# Mutating a minibinder against an alpha/beta hydrolase

The target is an alpha/beta hydrolase.

Target sequence: MPTTTPITSYAVMYSANNFPPRIWLKNADKFIGQAVFVRNADPLPADNLTNGQVNLFYRLADFQHILDVLRHEQPVYLLFNGSGGGSENAIMTGSEMVGEGE

Starting binder sequence: SKEEEDARDELLLEIAAQDIAFGRLMIAKNKAELEKVKDTDPEKAKELESKIYWLTGFLDNAIEMYAKTEKRLEERNQ

Backbone model:
Amino acid sequence: MPTTTPITSYAVMYSANNFPPRIWLKNADKFIGQAVFVRNADPLPADNLTNGQVNLFYRLADFQHILDVLRHEQPVYLLFNGSGGGSENAIMTGSEMVGEGE
Amino acid sequence: SKEEEDARDELLLEIAAQDIAFGRLMIAKNKAELEKVKDTDPEKAKELESKIYWLTGFLDNAIEMYAKTEKRLEERNQ
């Protein structure tokens, strides 16, 4: 079953070194997941659900685009359809955009 | 391939290790600050408690990710 959770705030960790930038996602006071932005040279890990929190992996080139969505759009949601490469997971606008039948 | 899966898992271990170290540091910092203001600045105390709450979830995610990834990598390479 896909889950869609509102993102009400976020924090950006853009390391000054080679570590991947992260955007940490919250619903109210709860950490609900993160987006990790992986360098092109590194293999892209699979999205996963860990301790009830969603870990999404984007390419570093997508960082500004994802940040722009978070900065400029309301409401935004964290979509998790499943772990691994066969499931579409996203930071998205509008809860009816992706396969929701409701 | 095995090599690609190992490289992905090694990257996950690096990310999780960094997040564990950062999470522990930030929780300790915010707890220390909370003790200084707990009885005298309720608005600040509320902000610090909120920060500690989400950092704890963040840290727990990182710890579990590290453990699961380490086990997966070990099992693949036994």
């Amino acid at each position: 079953m896909p889950t869609t959770t509102p993102i009400t705030s976020y924090a950006v960790m853009y390391s000054a070194n080679n570590f991947p930038p992260r955007i940490w996602l919250k619903n109210a006071d709860k950490f609900i997941g993160q987006a990790v932005f992986v360098r092109n040279a590194d293999p892209l890990p699979a999205d996963n659900l860990t301790n009830g929190q969603v870990n999404l992996f984007y390419r570093l080139a997508d960082f500004q685009h994802i940040l722009d969505v978070l900065r400029h759009e309301q409401p935004v949601y964290l979509l998790f359809n499943g772990s691994g490469g066969g499931s579409e997971n996203a930071i998205m606008t509008g809860s009816e955009m992706v396969g929701e039948g409701e | 391939s095995k090599e690609e899966e190992d490289a992905r898992d090694e990257l996950l271990l690096e990310i999780a290790a960094q997040d564990i170290a950062f999470g522990r540091l930030m929780i300790a910092k915010n707890k220390a600050e909370l003790e200084k203001v707990k009885d005298t600045d309720p608005e600040k105390a509320k902000e610090l408690e909120s920060k500690i709450y989400w950092l704890t979830g963040f840290l727990d995610n990182a710890i579990e990710m590290y453990a699961k990834t380490e086990k997966r990598l070990e099992e693949r390479n036994q």

Every structure and binding outcome here is a computed prediction, with no experiment behind it.

## Step 1: G57I+F58P+D60Q

Problem: In binder helix 2, Phe58 rests against target Trp24 and Phe31, while Gly57 and Asp60 only graze the target. After G57I+F58P+D60Q, is the binder predicted to attach better?

Solution: No, it is predicted to attach far less well, and no reliable bound arrangement emerges. Proline may disrupt the helix and isoleucine may crowd the interface, but their effects cannot be separated.

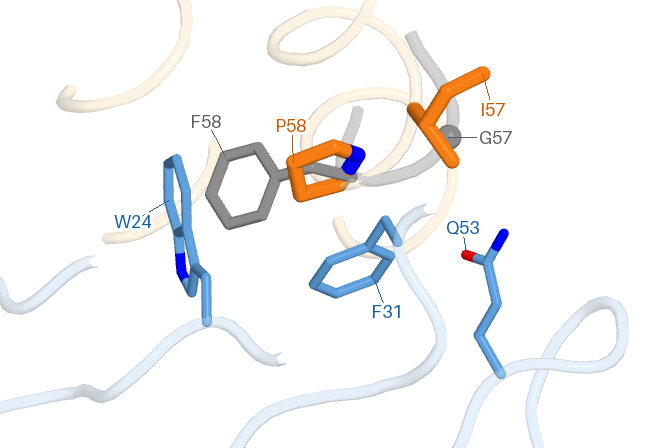
F58P and G57I near target Trp24, Phe31 and Gln53, with old side chains gray, new ones orange and target residues blue. Throughout, dashed lines are the polar contacts of just the one model drawn; the text counts only contacts that most of the models share.

## Step 2: K68V

Problem: Lys68, in binder helix 2, just brushes target Leu49. Is K68V tolerated without loss of predicted affinity?

Solution: Yes, predicted affinity is about unchanged, though the mutation is not kept. Valine makes no lasting contact, and binder Ser50 loses its hydrogen bond to target Asp29. Neither original contact seems essential here.

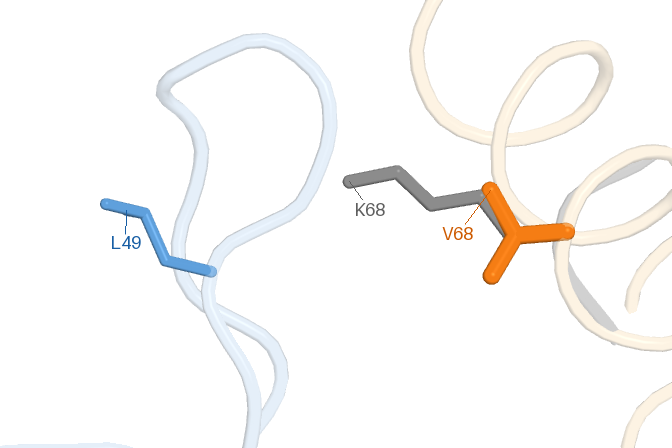
K68V beside target Leu49.

## Step 3: D19A

Problem: Asp19, in binder helix 1, forms a salt bridge with target Arg22. Is D19A an upgrade?

Solution: No, it is a large predicted downgrade, and the binder cannot be placed with confidence. Alanine offers neither charge nor side-chain hydrogen bonds, probably leaving the target's arginine without a polar partner.

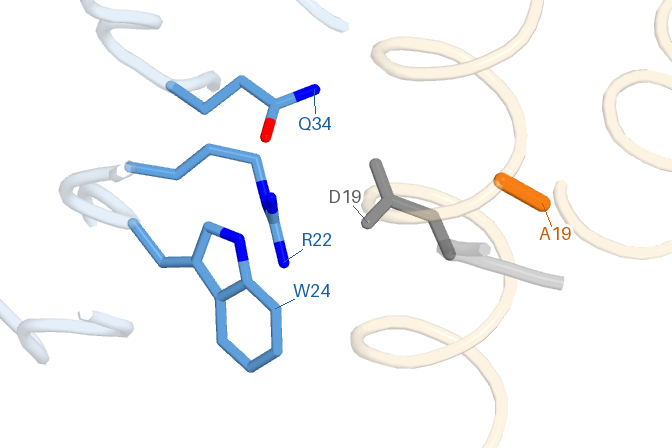
D19A with target Arg22, Trp24 and Gln34.

## Step 4: I15R+Q18K+F58H

Problem: Binder Ile15 touches target Pro20, binder Gln18 meets target Phe19, and binder Phe58 lies against target Trp24 and Phe31. Does I15R+Q18K+F58H damage binding?

Solution: It does; predicted binding suffers badly, with no convincing complex. Positive charges on helix 1 may suit those nonpolar rings poorly, and histidine is more polar than phenylalanine. No single mutation can be blamed.

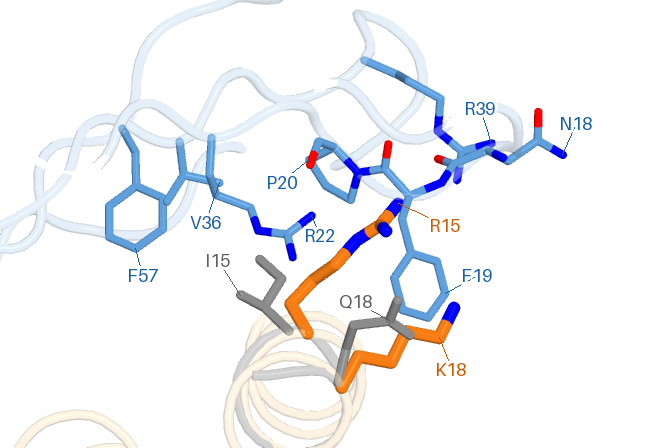
Q18K and I15R, laid onto the earlier design's pose, near target Phe19, Pro20 and Arg22.

## Step 5: R8W+E64L+M65S

Problem: Binder Arg8 lies along target Pro43, Leu44 and Pro45. Binder Glu64 touches target Thr50 and Asn51, hydrogen bonding to the latter's backbone, and binder Met65 meets target Asn55. Does R8W+E64L+M65S weaken the interaction?

Solution: Yes, it greatly weakens the modelled interaction and leaves the binder's placement uncertain. Disturbing both helices together may be too much, but the individual effects are unknown.

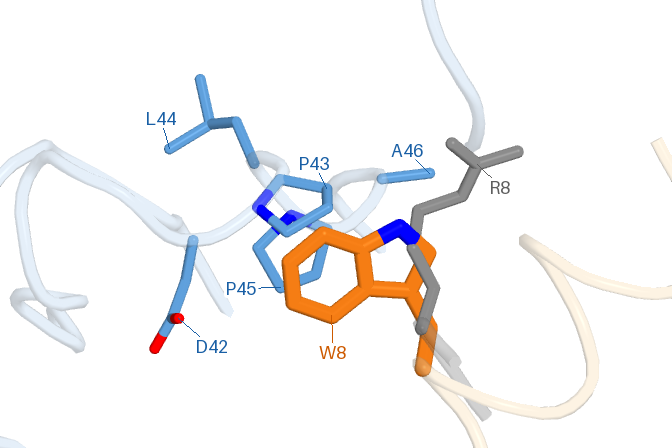
R8W beside target Pro43, Leu44 and Pro45.

## Step 6: D19N

Problem: Consider again binder Asp19 and its salt bridge to target Arg22. Does D19N weaken or strengthen the association?

Solution: It strengthens the predicted association, giving the best design so far. Asn19 hydrogen bonds to target Arg22 and Gln34. Binder Ile15 gains target Val36, while binder Trp54 loses target Trp24. An amide both donates and accepts hydrogen bonds, which may suit this polar pair better than a charge does.

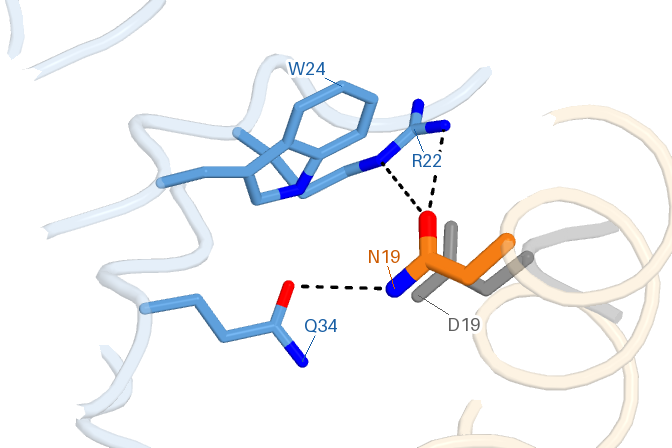
D19N among target Arg22, Trp24 and Gln34.

## Step 7: L12F

Problem: Leu12, in binder helix 1, sits against target Pro45 and Phe57. After L12F, is the binder expected to attach better?

Solution: No, it is expected to attach far less well. Phenylalanine keeps the same partners, but binder Ala7, Arg8 and Met65 lose target Pro43, Leu44 and Asn55, respectively. The larger ring probably pushes other parts of the interface apart.

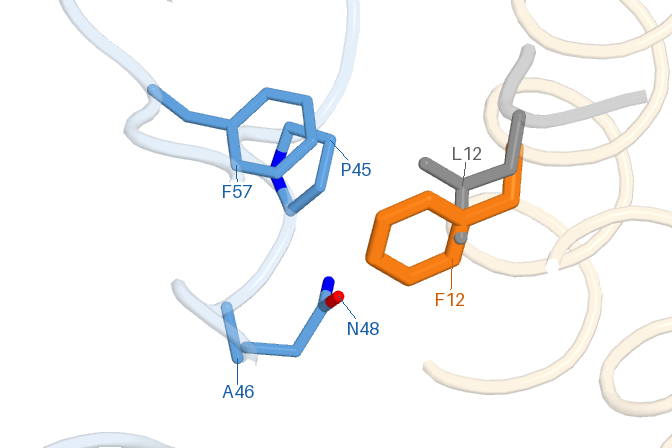
L12F near target Pro45 and Phe57.

## Step 8: E64D

Problem: Binder Glu64 contacts target Thr50 and Asn51, with a hydrogen bond to the latter's backbone. Is E64D tolerated without loss of computed affinity?

Solution: Yes, computed affinity is essentially unchanged, and Glu64 stays. Aspartate preserves the same contacts, hydrogen bond included, so the shorter acid apparently reaches far enough.

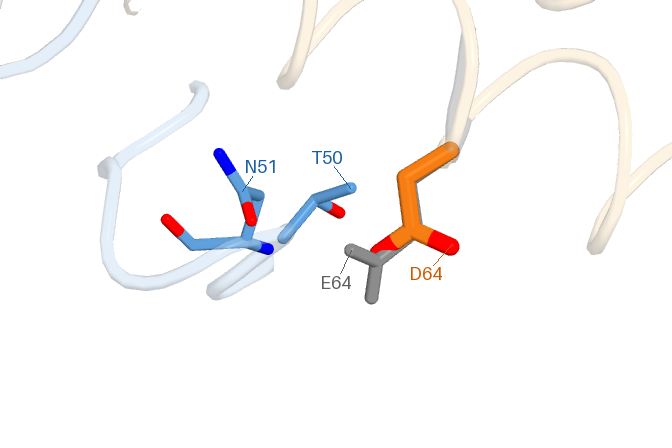
E64D beside target Thr50 and Asn51.

## Step 9: W54F

Problem: Trp54, in binder helix 2, leans on target Lys26 and Phe31. Is W54F an upgrade?

Solution: No, the prediction is more of a sidegrade, and Trp54 stays. Phenylalanine touches the same residues, suggesting that a smaller aromatic ring is sufficient here.

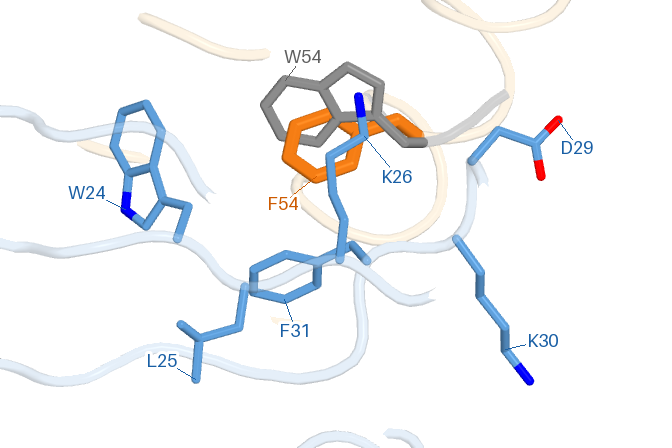
W54F with target Trp24, Lys26 and Phe31.

## Step 10: K51E

Problem: Lys51, in binder helix 2, has no consistent contact with the target. Does K51E damage binding?

Solution: It doesn't; predicted binding improves, and K51E joins D19N in the best design so far. Glu51 forms a salt bridge with target Lys26. Reversing the charge plausibly turns repulsion into attraction, so even a position without contacts can matter.

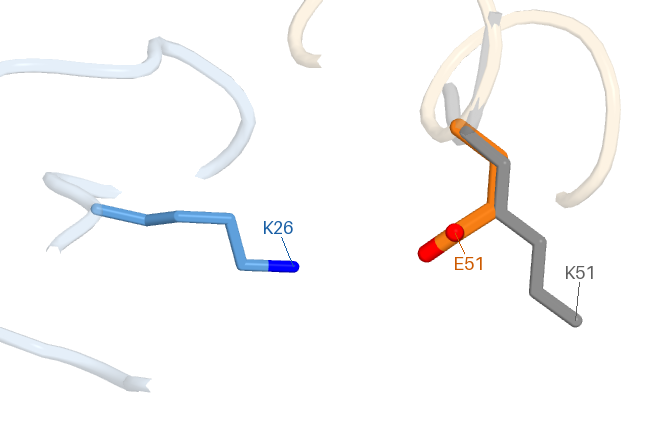
K51E beside target Lys26.

## Step 11: L11Y

Problem: Leu11, in binder helix 1, nestles against target Val38 and Pro45. Does L11Y weaken the interaction?

Solution: Yes, the modelled interaction weakens sharply. Tyrosine keeps those partners and adds target Asp42 and Pro43. Binder Ser50 gains a hydrogen bond to target Asp29, but binder Arg8 and Trp54 lose target Pro43 and Lys30, respectively. Tyrosine may be too bulky or polar for this site, despite its wider reach.

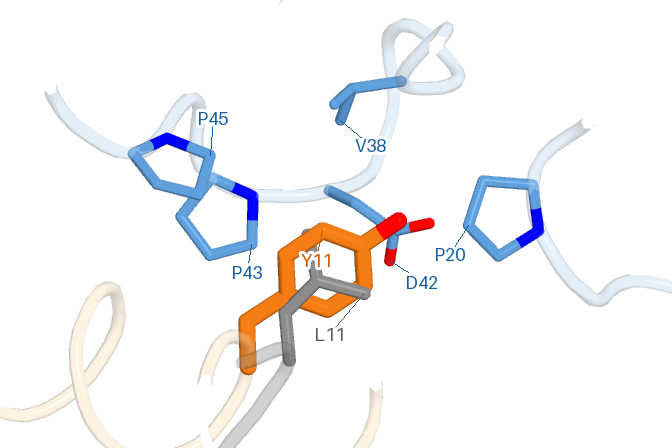
L11Y among target Val38, Asp42, Pro43 and Pro45.

## Step 12: N19W+G57I+E64A

Problem: Binder Asn19 hydrogen bonds to target Arg22 and Gln34, and the backbone of binder Gly57 to target Gln53. Binder Glu64 holds target Thr50 and Asn51. Does N19W+G57I+E64A weaken or strengthen the association?

Solution: It greatly weakens the predicted association, and no trustworthy complex results. Lost hydrogen bonds and added bulk could both contribute. G57I again appears in a poor variant, but is not isolated.

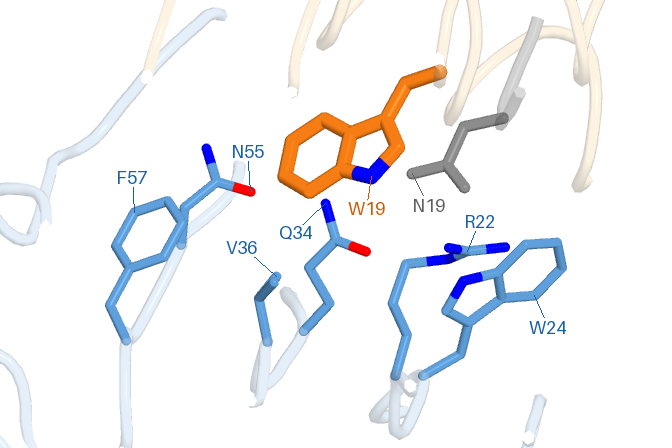
N19W near target Arg22, Gln34 and Val36.

## Step 13: N61F

Problem: Asn61, in binder helix 2, touches target Phe31 and Gln53. After N61F, is the binder predicted to attach better?

Solution: No, it is predicted to attach about as before, so Asn61 stays. The ring additionally reaches target Gln34, Thr50 and Asn55. However, binder Ile15 and Trp54 lose target Val36 and Lys30, respectively, and binder Gly57 loses its hydrogen bond to target Gln53. Gains and losses may cancel.

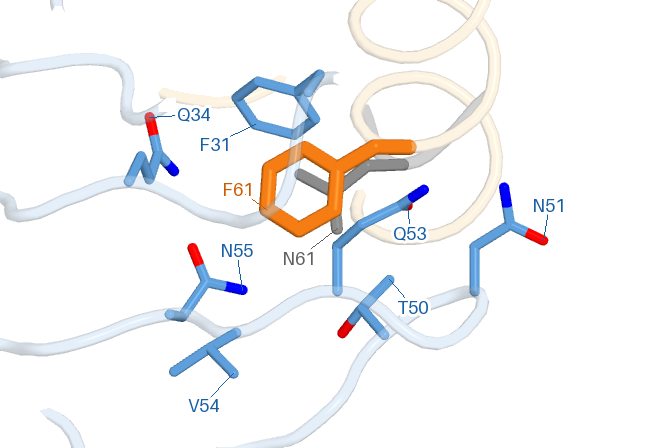
N61F among target Phe31, Gln34, Thr50, Gln53 and Asn55.

## Step 14: N19W

Problem: Binder Asn19 still hydrogen bonds to target Arg22 and Gln34. Is N19W alone tolerated without loss of predicted affinity?

Solution: No, predicted affinity is lost. Tryptophan presses against target Arg22, Gln34 and Val36 without those hydrogen bonds. Binder Phe58 gains target Gln34, but binder Ala7, Leu11 and Ile15 lose target Pro43, Val38 and Val36, respectively. Together with the alanine result, this suggests that the position needs a compact polar group.

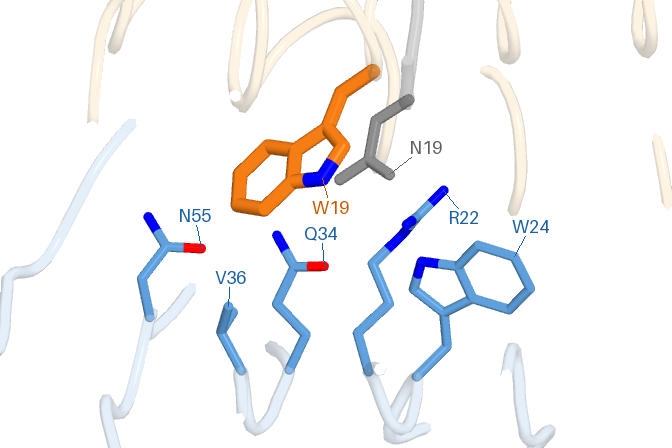
N19W with target Arg22, Trp24, Gln34 and Val36.

## Step 15: Y53N+N61F+E64A

Problem: Binder Tyr53 lies on target Asp29 and Lys30, and binder Asn61 on target Phe31 and Gln53. Binder Glu64 touches target Thr50 and Asn51, bonding to the latter's backbone. Is Y53N+N61F+E64A an upgrade?

Solution: Yes, it is a predicted upgrade, and all three mutations enter the best design so far. Binder Asn53 hydrogen bonds to the side chain and backbone of target Asp29. Binder Phe61 spans target Phe31, Gln34, Thr50, Gln53 and Asn55, while binder Ala64 simply touches target Asn51.

Elsewhere, binder Trp54 gains target Asp29, and binder Lys68 hydrogen bonds to target Thr50 and the backbone of target Leu49. Binder Ile15, Gly57 and Met65 lose their links to target Val36, Gln53 and Asn55, respectively. Since N61F alone is neutral, the gain likely requires one or both of its companions, perhaps acting together with the ring.

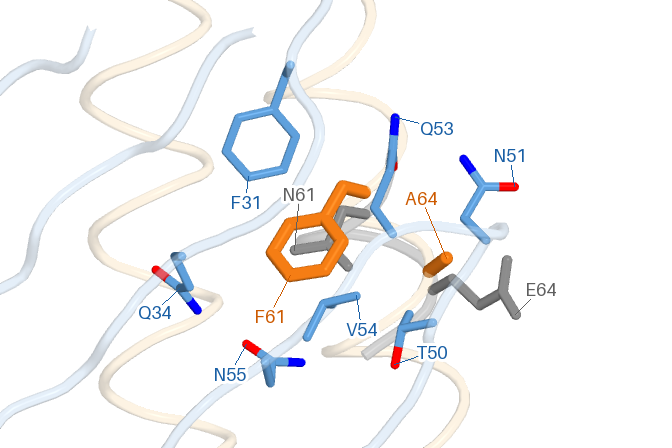
N61F and E64A near target Phe31, Thr50, Asn51 and Gln53.

## Step 16: F61L

Problem: Binder Phe61 now covers target Phe31, Gln34, Thr50, Gln53 and Asn55. Does F61L damage binding?

Solution: It does; computed binding suffers. Leucine retains only target Phe31 and Gln53, adding a hydrogen bond from its backbone to the latter. Helix 1 contacts also change: binder Ala7 and Arg8 lose target Pro43, Arg8 trades target Leu44 for Asn48 and Phe57, and binder Leu12 gains target Asn48. Leucine may cover too little surface to keep the binder seated as before.

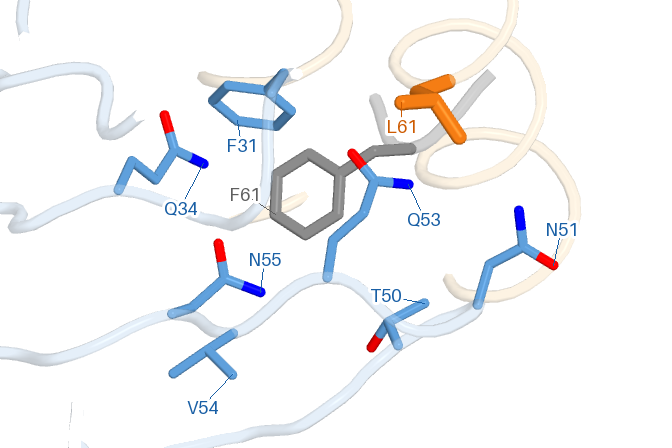
F61L with target Phe31, Gln34, Thr50, Gln53 and Asn55.

## Step 17: F58Y

Problem: Binder Phe58 rests against the rings of target Trp24 and Phe31. Does F58Y weaken the interaction?

Solution: Yes, it weakens the predicted interaction. Tyrosine has the same partners, so the contacts do not explain the loss. One possibility is the cost of burying a hydroxyl without a hydrogen-bond partner.

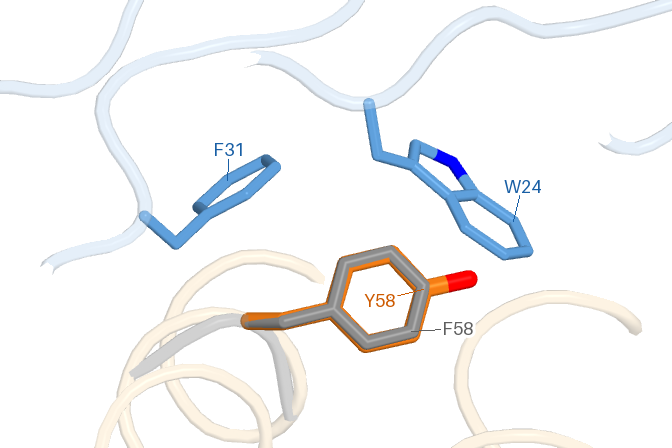
F58Y beside target Trp24 and Phe31.

## Step 18: F61D

Problem: Binder Phe61 lies across target Phe31 and its polar neighbours Gln34, Thr50, Gln53 and Asn55. Does F61D weaken or strengthen the association?

Solution: It severely weakens the modelled association, leaving no dependable bound position. Aspartate probably gives up the ring's broad packing while forcing a charge against an uncharged patch.

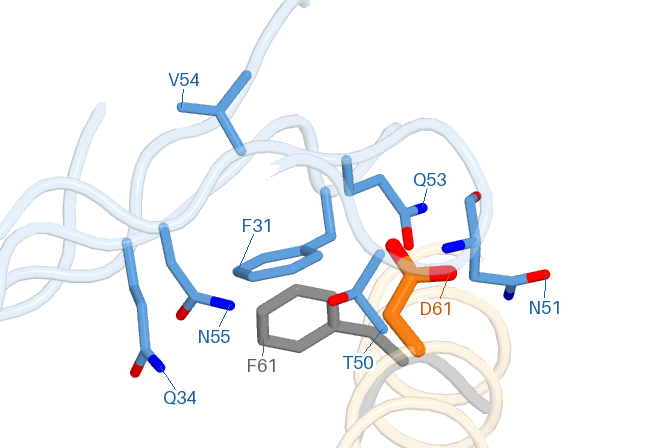
F61D, laid onto the earlier design's pose, near target Phe31, Gln34 and Gln53.

## What this target wants from a binder

The best design overall comes from step 15 and carries D19N+K51E+Y53N+N61F+E64A. It is predicted to bind far better than the starting design, with a confidently modelled interface.

Final binder sequence: SKEEEDARDELLLEIAAQNIAFGRLMIAKNKAELEKVKDTDPEKAKELESEINWLTGFLDFAIAMYAKTEKRLEERNQ

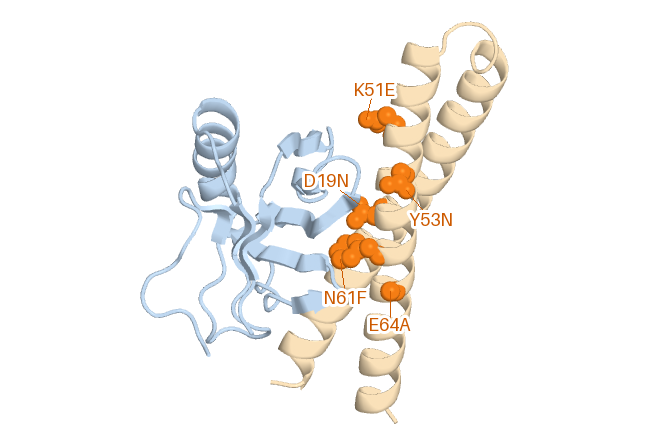
The whole final complex, with the target pale blue, the binder pale orange and side chains that differ from the start as orange spheres.

On binder helix 1, the predictions favor leucines at 11 and 12, against the nonpolar target surface of Pro20, Val38, Pro45 and Phe57. Binder Ala7 and Arg8 meet the target loop around Pro43, while binder Glu14, Ile15 and Gln18 gather around target Phe19. Binder position 19 does best with a compact polar side chain, asparagine, facing target Arg22 and Gln34.

They also favor aromatic binder residues at 22, 54, 58 and 61 around target Trp24 and Phe31, although position 22 is not varied. Position 54 accepts tryptophan or phenylalanine, and 58 prefers phenylalanine to tyrosine. At 61, phenylalanine alone only matches asparagine, but in the final setting it beats leucine and far outdoes aspartate.

Around these rings, the favored design hydrogen bonds through Asn53 to target Asp29 and through Lys68 to target Leu49 and Thr50, with alanine sufficient at binder position 64. Glutamate is preferred to lysine at binder position 51, although its salt bridge to target Lys26 is not among the final model's contacts.

The predictions argue against larger rings at binder positions 11 and 12, alanine or tryptophan at 19, a hydroxyl on the ring at 58 and a negative charge at 61. They favor a side chain that fits its own site while leaving the rest of the interface well seated.